A nanobody and a DUF4387 protein, mutant by mutant

The target is a DUF4387 domain-containing protein from Bacillaceae: MKTLKDYAYMLRSKNAGPFNLTFDIIFHNQESYLKVVNSYIISQDKIAELYGCDPEQVQIYEYEKVSSIKISIPRRYPSGDIHDTDVFGAQQHVPLMNLEI

The starting binder is a nanobody: QVQLVESGGGLVQAGGSLKVSCAASGRSFSSDFLAWFRQAPGKEREFVSGIDEDGSTQYADSVKGRFTISRDNTKNTVSLQMDSLKPEDTAVYYCAAINFDGEVGTSYDDIDYWGQGTQVTVSS

Structure prediction before any mutation:
Amino acid sequence: MKTLKDYAYMLRSKNAGPFNLTFDIIFHNQESYLKVVNSYIISQDKIAELYGCDPEQVQIYEYEKVSSIKISIPRRYPSGDIHDTDVFGAQQHVPLMNLEI
Amino acid sequence: QVQLVESGGGLVQAGGSLKVSCAASGRSFSSDFLAWFRQAPGKEREFVSGIDEDGSTQYADSVKGRFTISRDNTKNTVSLQMDSLKPEDTAVYYCAAINFDGEVGTSYDDIDYWGQGTQVTVSS
């Protein structure tokens, strides 16, 4: 069984303003990038399923020349909200990296 | 306008060390993810190492523990110190600047600019 982490490195997850969380992914090489992209497993519906958000609010950006993908999702709670916990910032990419390809 | 120029390559024996550097110009790169890729003959270009604007680093598994990436934002440079070199590290090394925080589809400078590369040759 192969997962996203077999094809790519997670560069970071970060807050994009108070209402969004982004993931920046760089792939080992173009072959790995194309295999994952052409599997269509990284989709609005799948990301929304993983993170519990509206699929229409998931943004996926593909940077073929540098074999990279950026994913942006809405945060469940704005940055600084009483419900916002640091545990999500440090571990938020784990569901994505374990996504079966 | 935007330029990335690699330097510091050369011939070195296995087990030796070499430092490659990349000078970037045409805009500020302090918000960019700066990265090194390499391409060996007959192989596709592959990710080697990268460094984020906050200093966080990533290394390909094949170089982790042997290579060290660093950046100097006042000089718009990124460097890769390569220790314990192996013949399989022989490649042309390219630097890249990627602005993941920019609006997608409008970040042409981050995607379209690779230097000419610098040759690193490790003899056995």
């Amino acid at each position: 069984m192969k997962t996203l982490k077999d094809y790519a490195y997670m560069l970071r997850s970060k807050n994009a303003g108070p209402f969004n969380l982004t993931f920046d992914i760089i792939f080992h090489n173009q072959e790995s990038y194309l295999k994952v992209v052409n599997s269509y497993i990284i989709s609005q519906d799948k990301i929304a399923e993983l993170y519990g958000c509206d699929p229409e609010q998931v943004q996926i950006y593909e940077y073929e020349k540098v074999s990279s993908i950026k994913i942006s999702i809405p945060r469940r709670y704005p940055s600084g909200d009483i419900h916002d916990t640091d545990v999500f910032g440090a571990q938020q990419h784990v569901p994505l990296m374990n996504l079966e390809i | 306008q935007v330029q990335l120029v690699e330097s510091g390559g050369g011939l070195v024996q296995a087990g030796g060390s070499l430092k490659v550097s990349c000078a970037a110009s045409g805009r500020s790169f302090s918000s960019d993810f700066l990265a090194w890729f390499r391409q060996a003959p007959g192989k596709e270009r592959e990710f080697v190492s990268g460094i984020d604007e906050d200093g966080s680093t990533q290394y390909a598994d094949s170089v982790k523990g042997r290579f060290t990436i660093s950046r100097d934002n006042t000089k718009n440079t990124v460097s890769l110190q390569m220790d314990s070199l192996k013949p399989e590290d022989t490649a042309v090394y390219y630097c890249a600047a990627i602005n993941f925080d920019g609006e997608v589809g409008t970040s042409y400078d981050d995607i379209d600019y690779w230097g000419q590369g610098t040759q690193v040759t490790v003899s056995s």

Residues are numbered sequentially along each chain, without an antibody scheme. Every structure and binding effect here is computed rather than measured.

The site on the target is mostly strand. It offers nonpolar surface at Y9, L11, I26 and Y63, positive charge at R12 and K14, and a loop bearing K65 and V66. The nanobody meets it with all three CDRs and part of its framework. Each mutant is built on, and compared with, the best design so far, which we call the template. Mutations are always in the binder.

Tell me whether D101S affects predicted binding. It seems to: binding weakens sharply. In the template, D101 of CDR3 forms salt bridges with the target's R12 and K14. Serine has no charge to offer them, and the mutant finds no reliable pose, which suggests that this pairing helps anchor the loop.

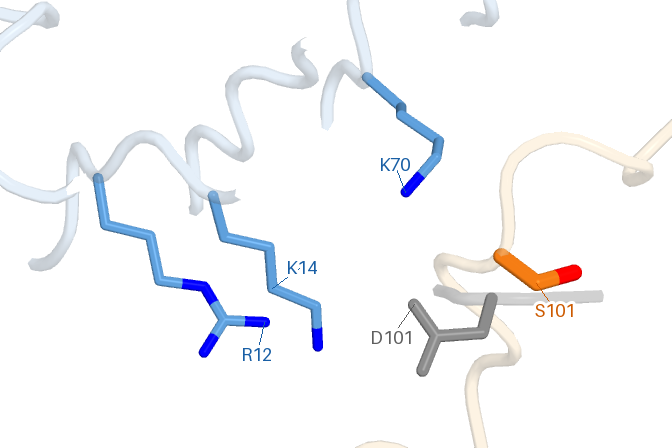
D101S is shown with target R12, K14 and K70, with the old side chain gray, the new one orange and target residues blue. Only one of the repeated predictions is pictured each time, with dashes for its possible hydrogen bonds; the text counts only contacts that most of the models share.

Before I put Y59W+I98L+D101E on the order sheet, does it hurt binding? Yes, predicted binding suffers badly, and no trustworthy pose emerges. In the template, Y59 of CDR2 grazes the target's Y9, and I98 of CDR3 rests against its V66. Glutamate keeps the charge at 101 but reaches one carbon farther, which might misplace it. With three mutations together, we cannot assign the blame.

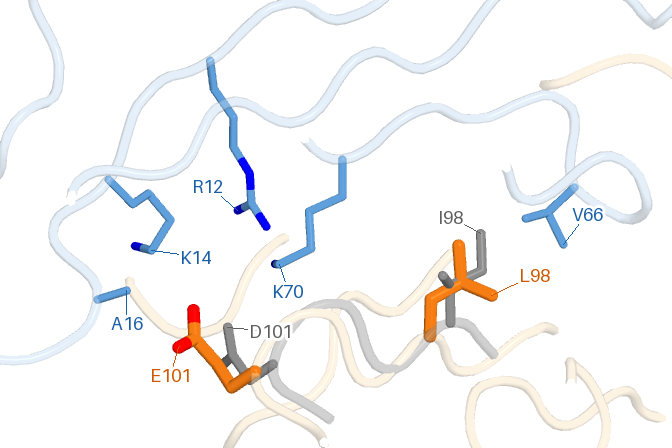
D101E and I98L are shown with target R12, K14, A16, V66 and K70.

True or false: with V104T+T106G+Y108G, the nanobody no longer binds as well as the template. False; it is predicted to bind better, and this mutant becomes the template. All three positions lie in CDR3. V104 lay against the target's Y61 and Y63, whereas threonine holds no lasting contact, and neither do positions 106 and 108 before or after. Elsewhere, the binder's D112 gains packing against the target's V66. Perhaps the glycines let the loop settle more comfortably, but no single mutation can take the credit.

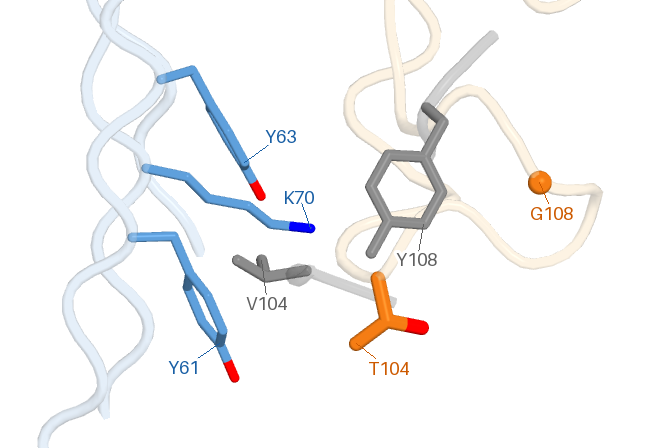
V104T and Y108G are shown with target Y61, Y63 and K70.

Does I111F represent an improvement? No, it is a large regression in predicted binding. I111, late in CDR3, packs against the target's Y63. A second aromatic ring might seem a natural partner, yet the mutant has no dependable pose. The space probably suits a compact, branched side chain better.

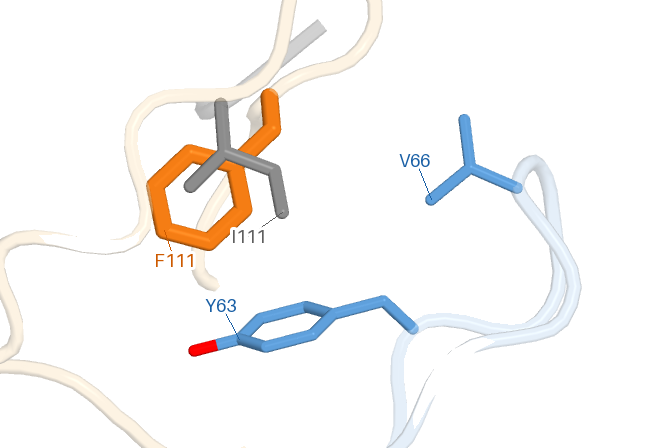
I111F is shown with target Y63 and V66.

Does Q58V+F100Q+E103H impair binding? Yes, predicted binding is severely impaired. Q58 of CDR2 touches the target's Y9 and L11 and hydrogen-bonds to its M10 backbone; valine keeps only Y9. F100 of CDR3 nestles among target L11, D24, Y63 and S68, with a backbone hydrogen bond to K70; glutamine engages only D24. Position 103 trades a hydrogen bond with target Y61 for one with Y63 and a contact with K70. The pose shifts, and the binder's D101 loses its bridge to K14. Losing the ring at 100 is a plausible cause, though this mutant does not isolate it.

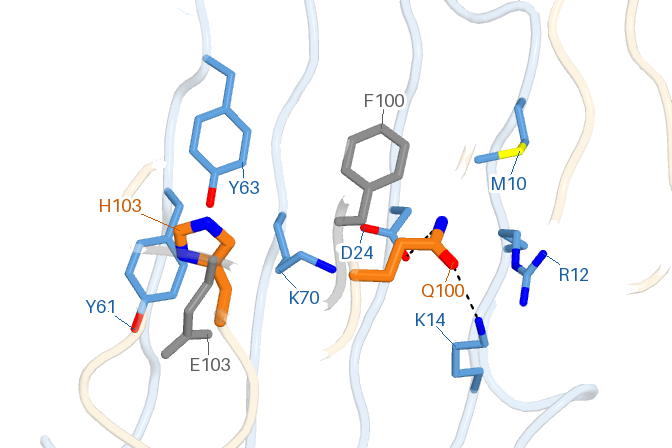
F100Q and E103H are shown with target M10, R12, K14, D24, Y61, Y63 and K70.

Tell me whether F33L affects binding. It seems to: predicted binding falls steeply. F33 of CDR1 sits against the target's L11, while leucine meets M10 instead. The binder's F100 also loses L11, and its Q58 slips from Y9 to M10. So a conservative swap appears to unsettle the packing around L11.

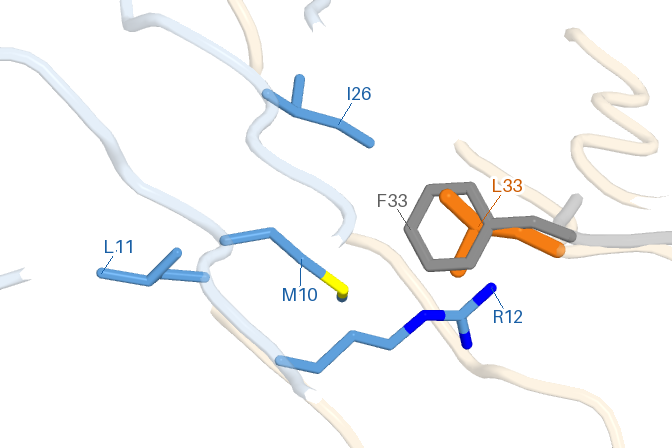
F33L is shown with target M10, L11, R12 and I26.

Before I order G105S, does it hurt binding? No, it is essentially neutral in the prediction, and we keep the template. Neither glycine nor serine at this CDR3 position stays in touch with the target, so the added hydroxyl seems to have little to gain or disturb.

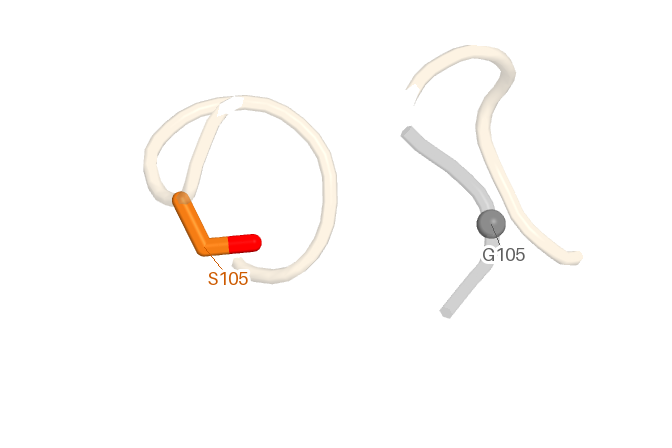
G105S is shown with the old binder laid onto the new pose, and no target residue is close enough to draw.

True or false: with F100L, the nanobody binds less well than the template. True, and the predicted loss is large. Here position 100 changes alone, and no credible pose remains. Leucine is still hydrophobic, but it probably cannot span the target's L11, D24, Y63 and S68 as the broad, flat ring does.

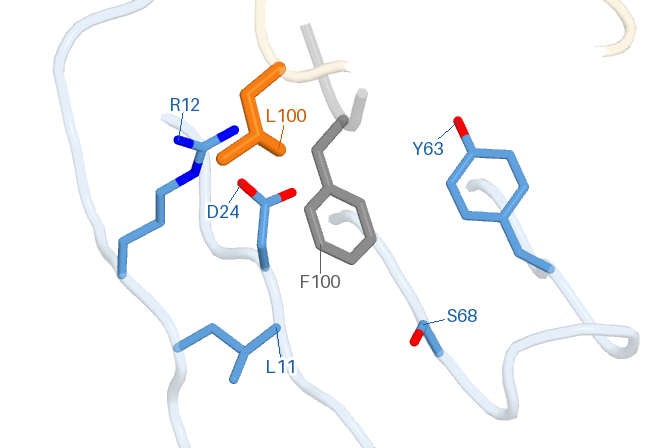
F100L is shown laid onto the earlier design's pose, with target L11, R12, D24, Y63 and S68.

Does D112V represent an improvement? Yes, predicted binding improves, and this is our new template. D112 of CDR3 formed a salt bridge with the target's K65 and touched its V66. Valine keeps the V66 contact, while the binder's D109 takes over the bridge. Each target residue now appears to have a fitting partner, nonpolar for valine and acidic for lysine. The gain comes even though the binder's D101 now lies near the like-charged target D24.

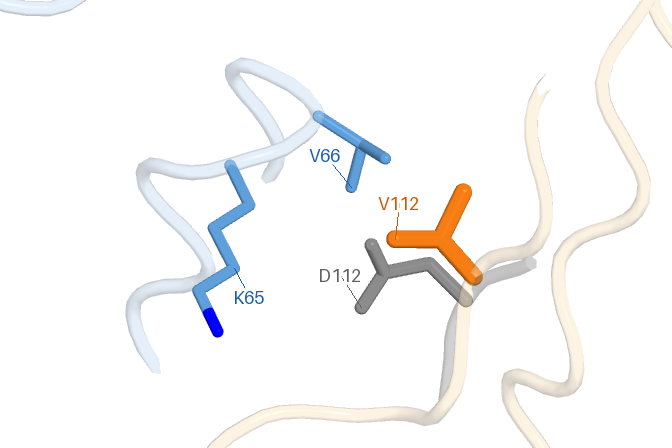
D112V is shown with target K65 and V66.

Does I98L+G106Y+D109G impair binding? Yes, predicted binding is heavily impaired. Leucine at 98 still meets the target's V66, and position 106 merely goes from brushing target Y61 to brushing Y63. Glycine at 109, however, gives up the salt bridge to K65. That is the most visible loss, although the other mutations may contribute.

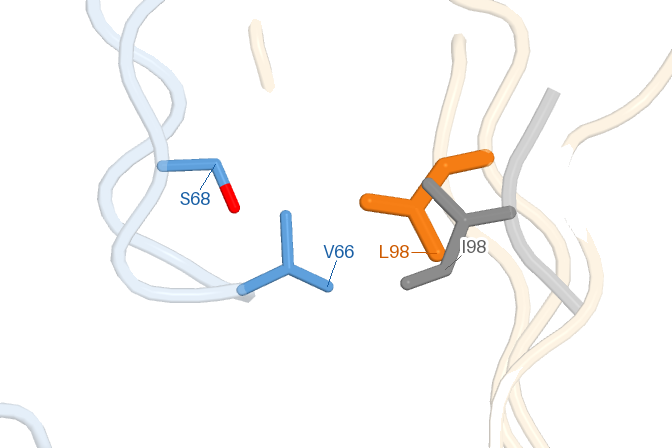
I98L is shown with target V66 and S68.

Tell me whether Q58E+F100N+D109Y affects binding. It seems to: predicted binding weakens greatly, with no convincing pose. The mutant puts a charge where Q58 lay against the target's Y9 and L11, replaces the ring at 100 with a small amide, and removes the acid paired with target K65. Given F100L, the lost ring could be enough, but we cannot separate the effects.

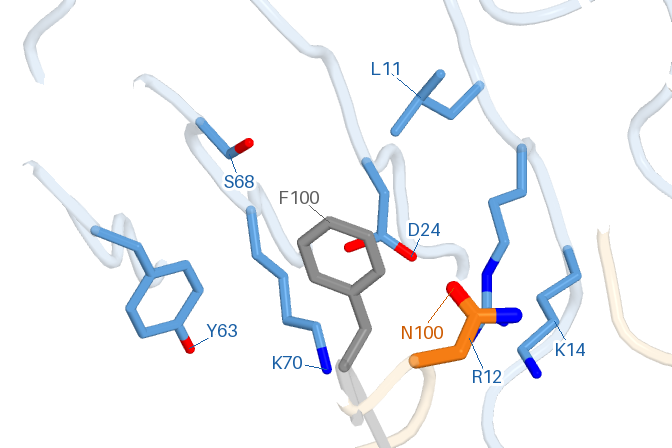
F100N is shown laid onto the earlier design's pose, with target L11, R12, K14, D24, Y63, S68 and K70.

Before G106N goes on the order sheet, does it hurt binding? No, the prediction is essentially unchanged, and the template stays. Glycine only skims the target's Y61, and asparagine makes no persistent contact. Position 106 evidently need not be glycine.

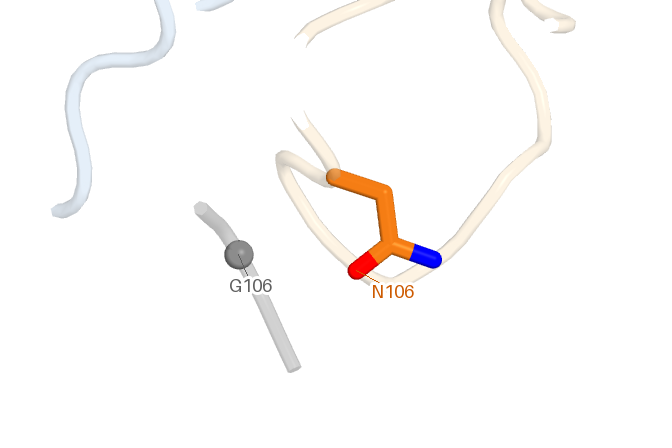
G106N is shown with the old binder laid onto the new pose, with no target residue near enough to draw.

True or false: with Q58Y+G106T+G108A, the nanobody no longer binds as well. True, it is predicted to bind less well. Tyrosine at 58 packs against the target's M10, giving up Y9, L11 and the backbone hydrogen bond. T106 stays clear of the target, while A108 meets K65 where glycine grazed Y63. The binder's F33 and F100 both lose L11, and its F37 loses I26. New contacts, including one from binder R45 to the K65 backbone, apparently do not compensate. The bulky tyrosine may be responsible, but it does not come alone.

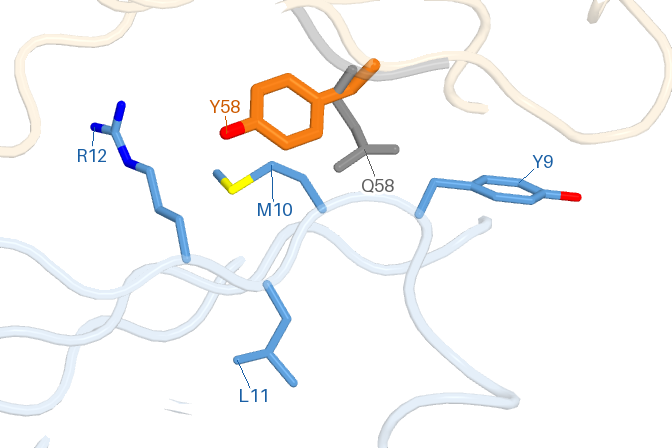
Q58Y is shown with target Y9, M10, L11 and R12.

Does G105D represent an improvement? No; predicted binding is neither better nor worse, so we pass it over. Glycine's faint contact with the target's Y61 disappears, and aspartate finds no partner. As with serine, this part of CDR3 seems indifferent to a small polar side chain.

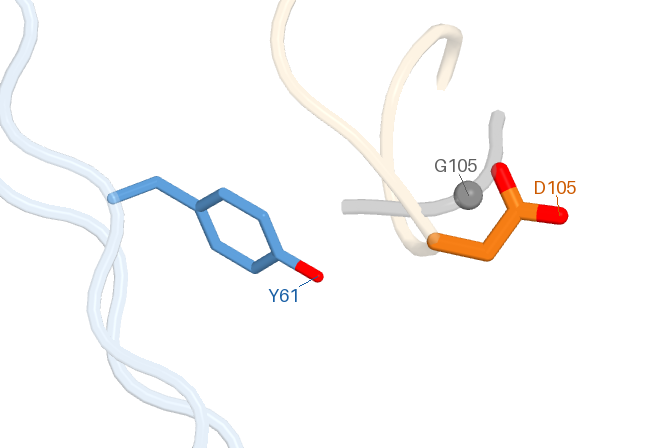
G105D is shown with target Y61.

Does Q58L impair binding? No; predicted binding is left intact, though we keep the template. Leucine preserves the packing against the target's Y9 and L11 but cannot hydrogen-bond to the M10 backbone, and the binder's F37 loses I26. Covering this nonpolar patch may matter more than the hydrogen bond.

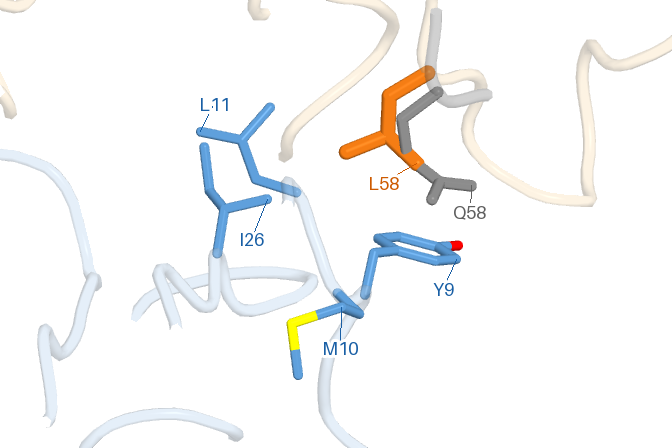
Q58L is shown with target Y9, M10, L11 and I26.

Tell me whether F33V affects binding. It seems to: predicted binding improves, and the mutant becomes the template. Valine holds on to the target's L11 and adds packing against R12. The binder's D52 loses its salt bridge to R12, and its Q58 loses L11, so the contacts only partly explain the gain. Since leucine fared poorly here, smaller size alone is not the answer. Valine's short, beta-branched shape may fit without displacing its neighbors.

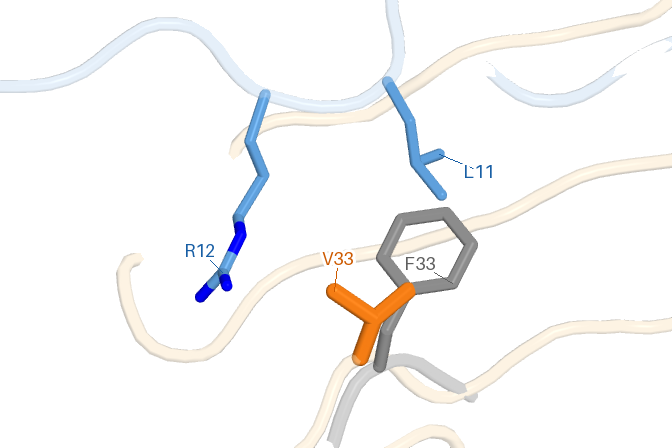
F33V is shown with target L11 and R12.

Before I order V112W, does it hurt binding? Yes, predicted binding suffers greatly. Valine sits against the target's V66, whereas the tryptophan mutant yields no reliable pose. Aspartate and valine are both accommodated here, so the indole is probably too large.

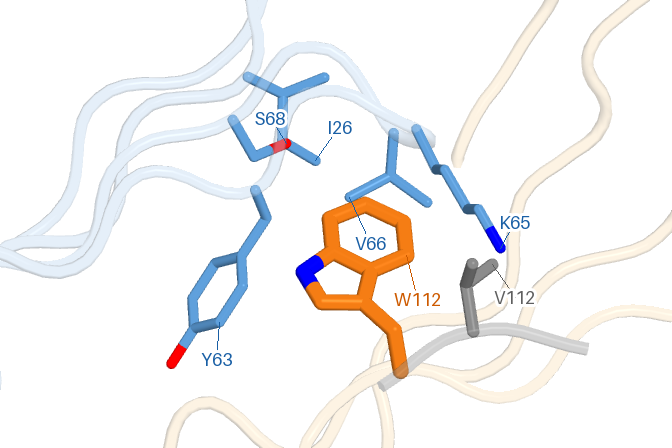
V112W is shown with target I26, Y63, K65, V66 and S68.

The best design overall carries F33V+V104T+T106G+Y108G+D112V. It has a confidently modelled interface and is predicted to bind far better than the start: QVQLVESGGGLVQAGGSLKVSCAASGRSFSSDVLAWFRQAPGKEREFVSGIDEDGSTQYADSVKGRFTISRDNTKNTVSLQMDSLKPEDTAVYYCAAINFDGETGGSGDDIVYWGQGTQVTVSS

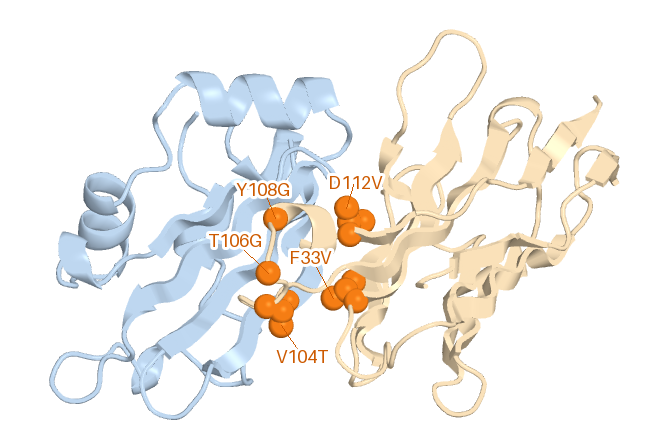
The final complex is shown with the target pale blue, the binder pale orange and the side chains that differ from the start as orange spheres.

So what does this target want? The predictions favor phenylalanine at binder position 100, spanning target L11, D24, Y63 and S68, and aspartate at 101, facing R12 and K14 along with the binder's E53. They favor compact, branched hydrophobes around these anchors: V33 against target L11 and R12, I111 against Y63, and V112 against V66, with D109 pairing with K65. At 58, either glutamine or leucine covers target Y9. The binder's framework residues F37, E44, F47 and W114 also contribute contacts, but are never varied.

Binder positions 105 and 106 tolerate small polar side chains without predicted gain. The predictions argue against removing the charge at 101 or the ring at 100, against leucine at 33, and against bulky aromatics at 111 or 112.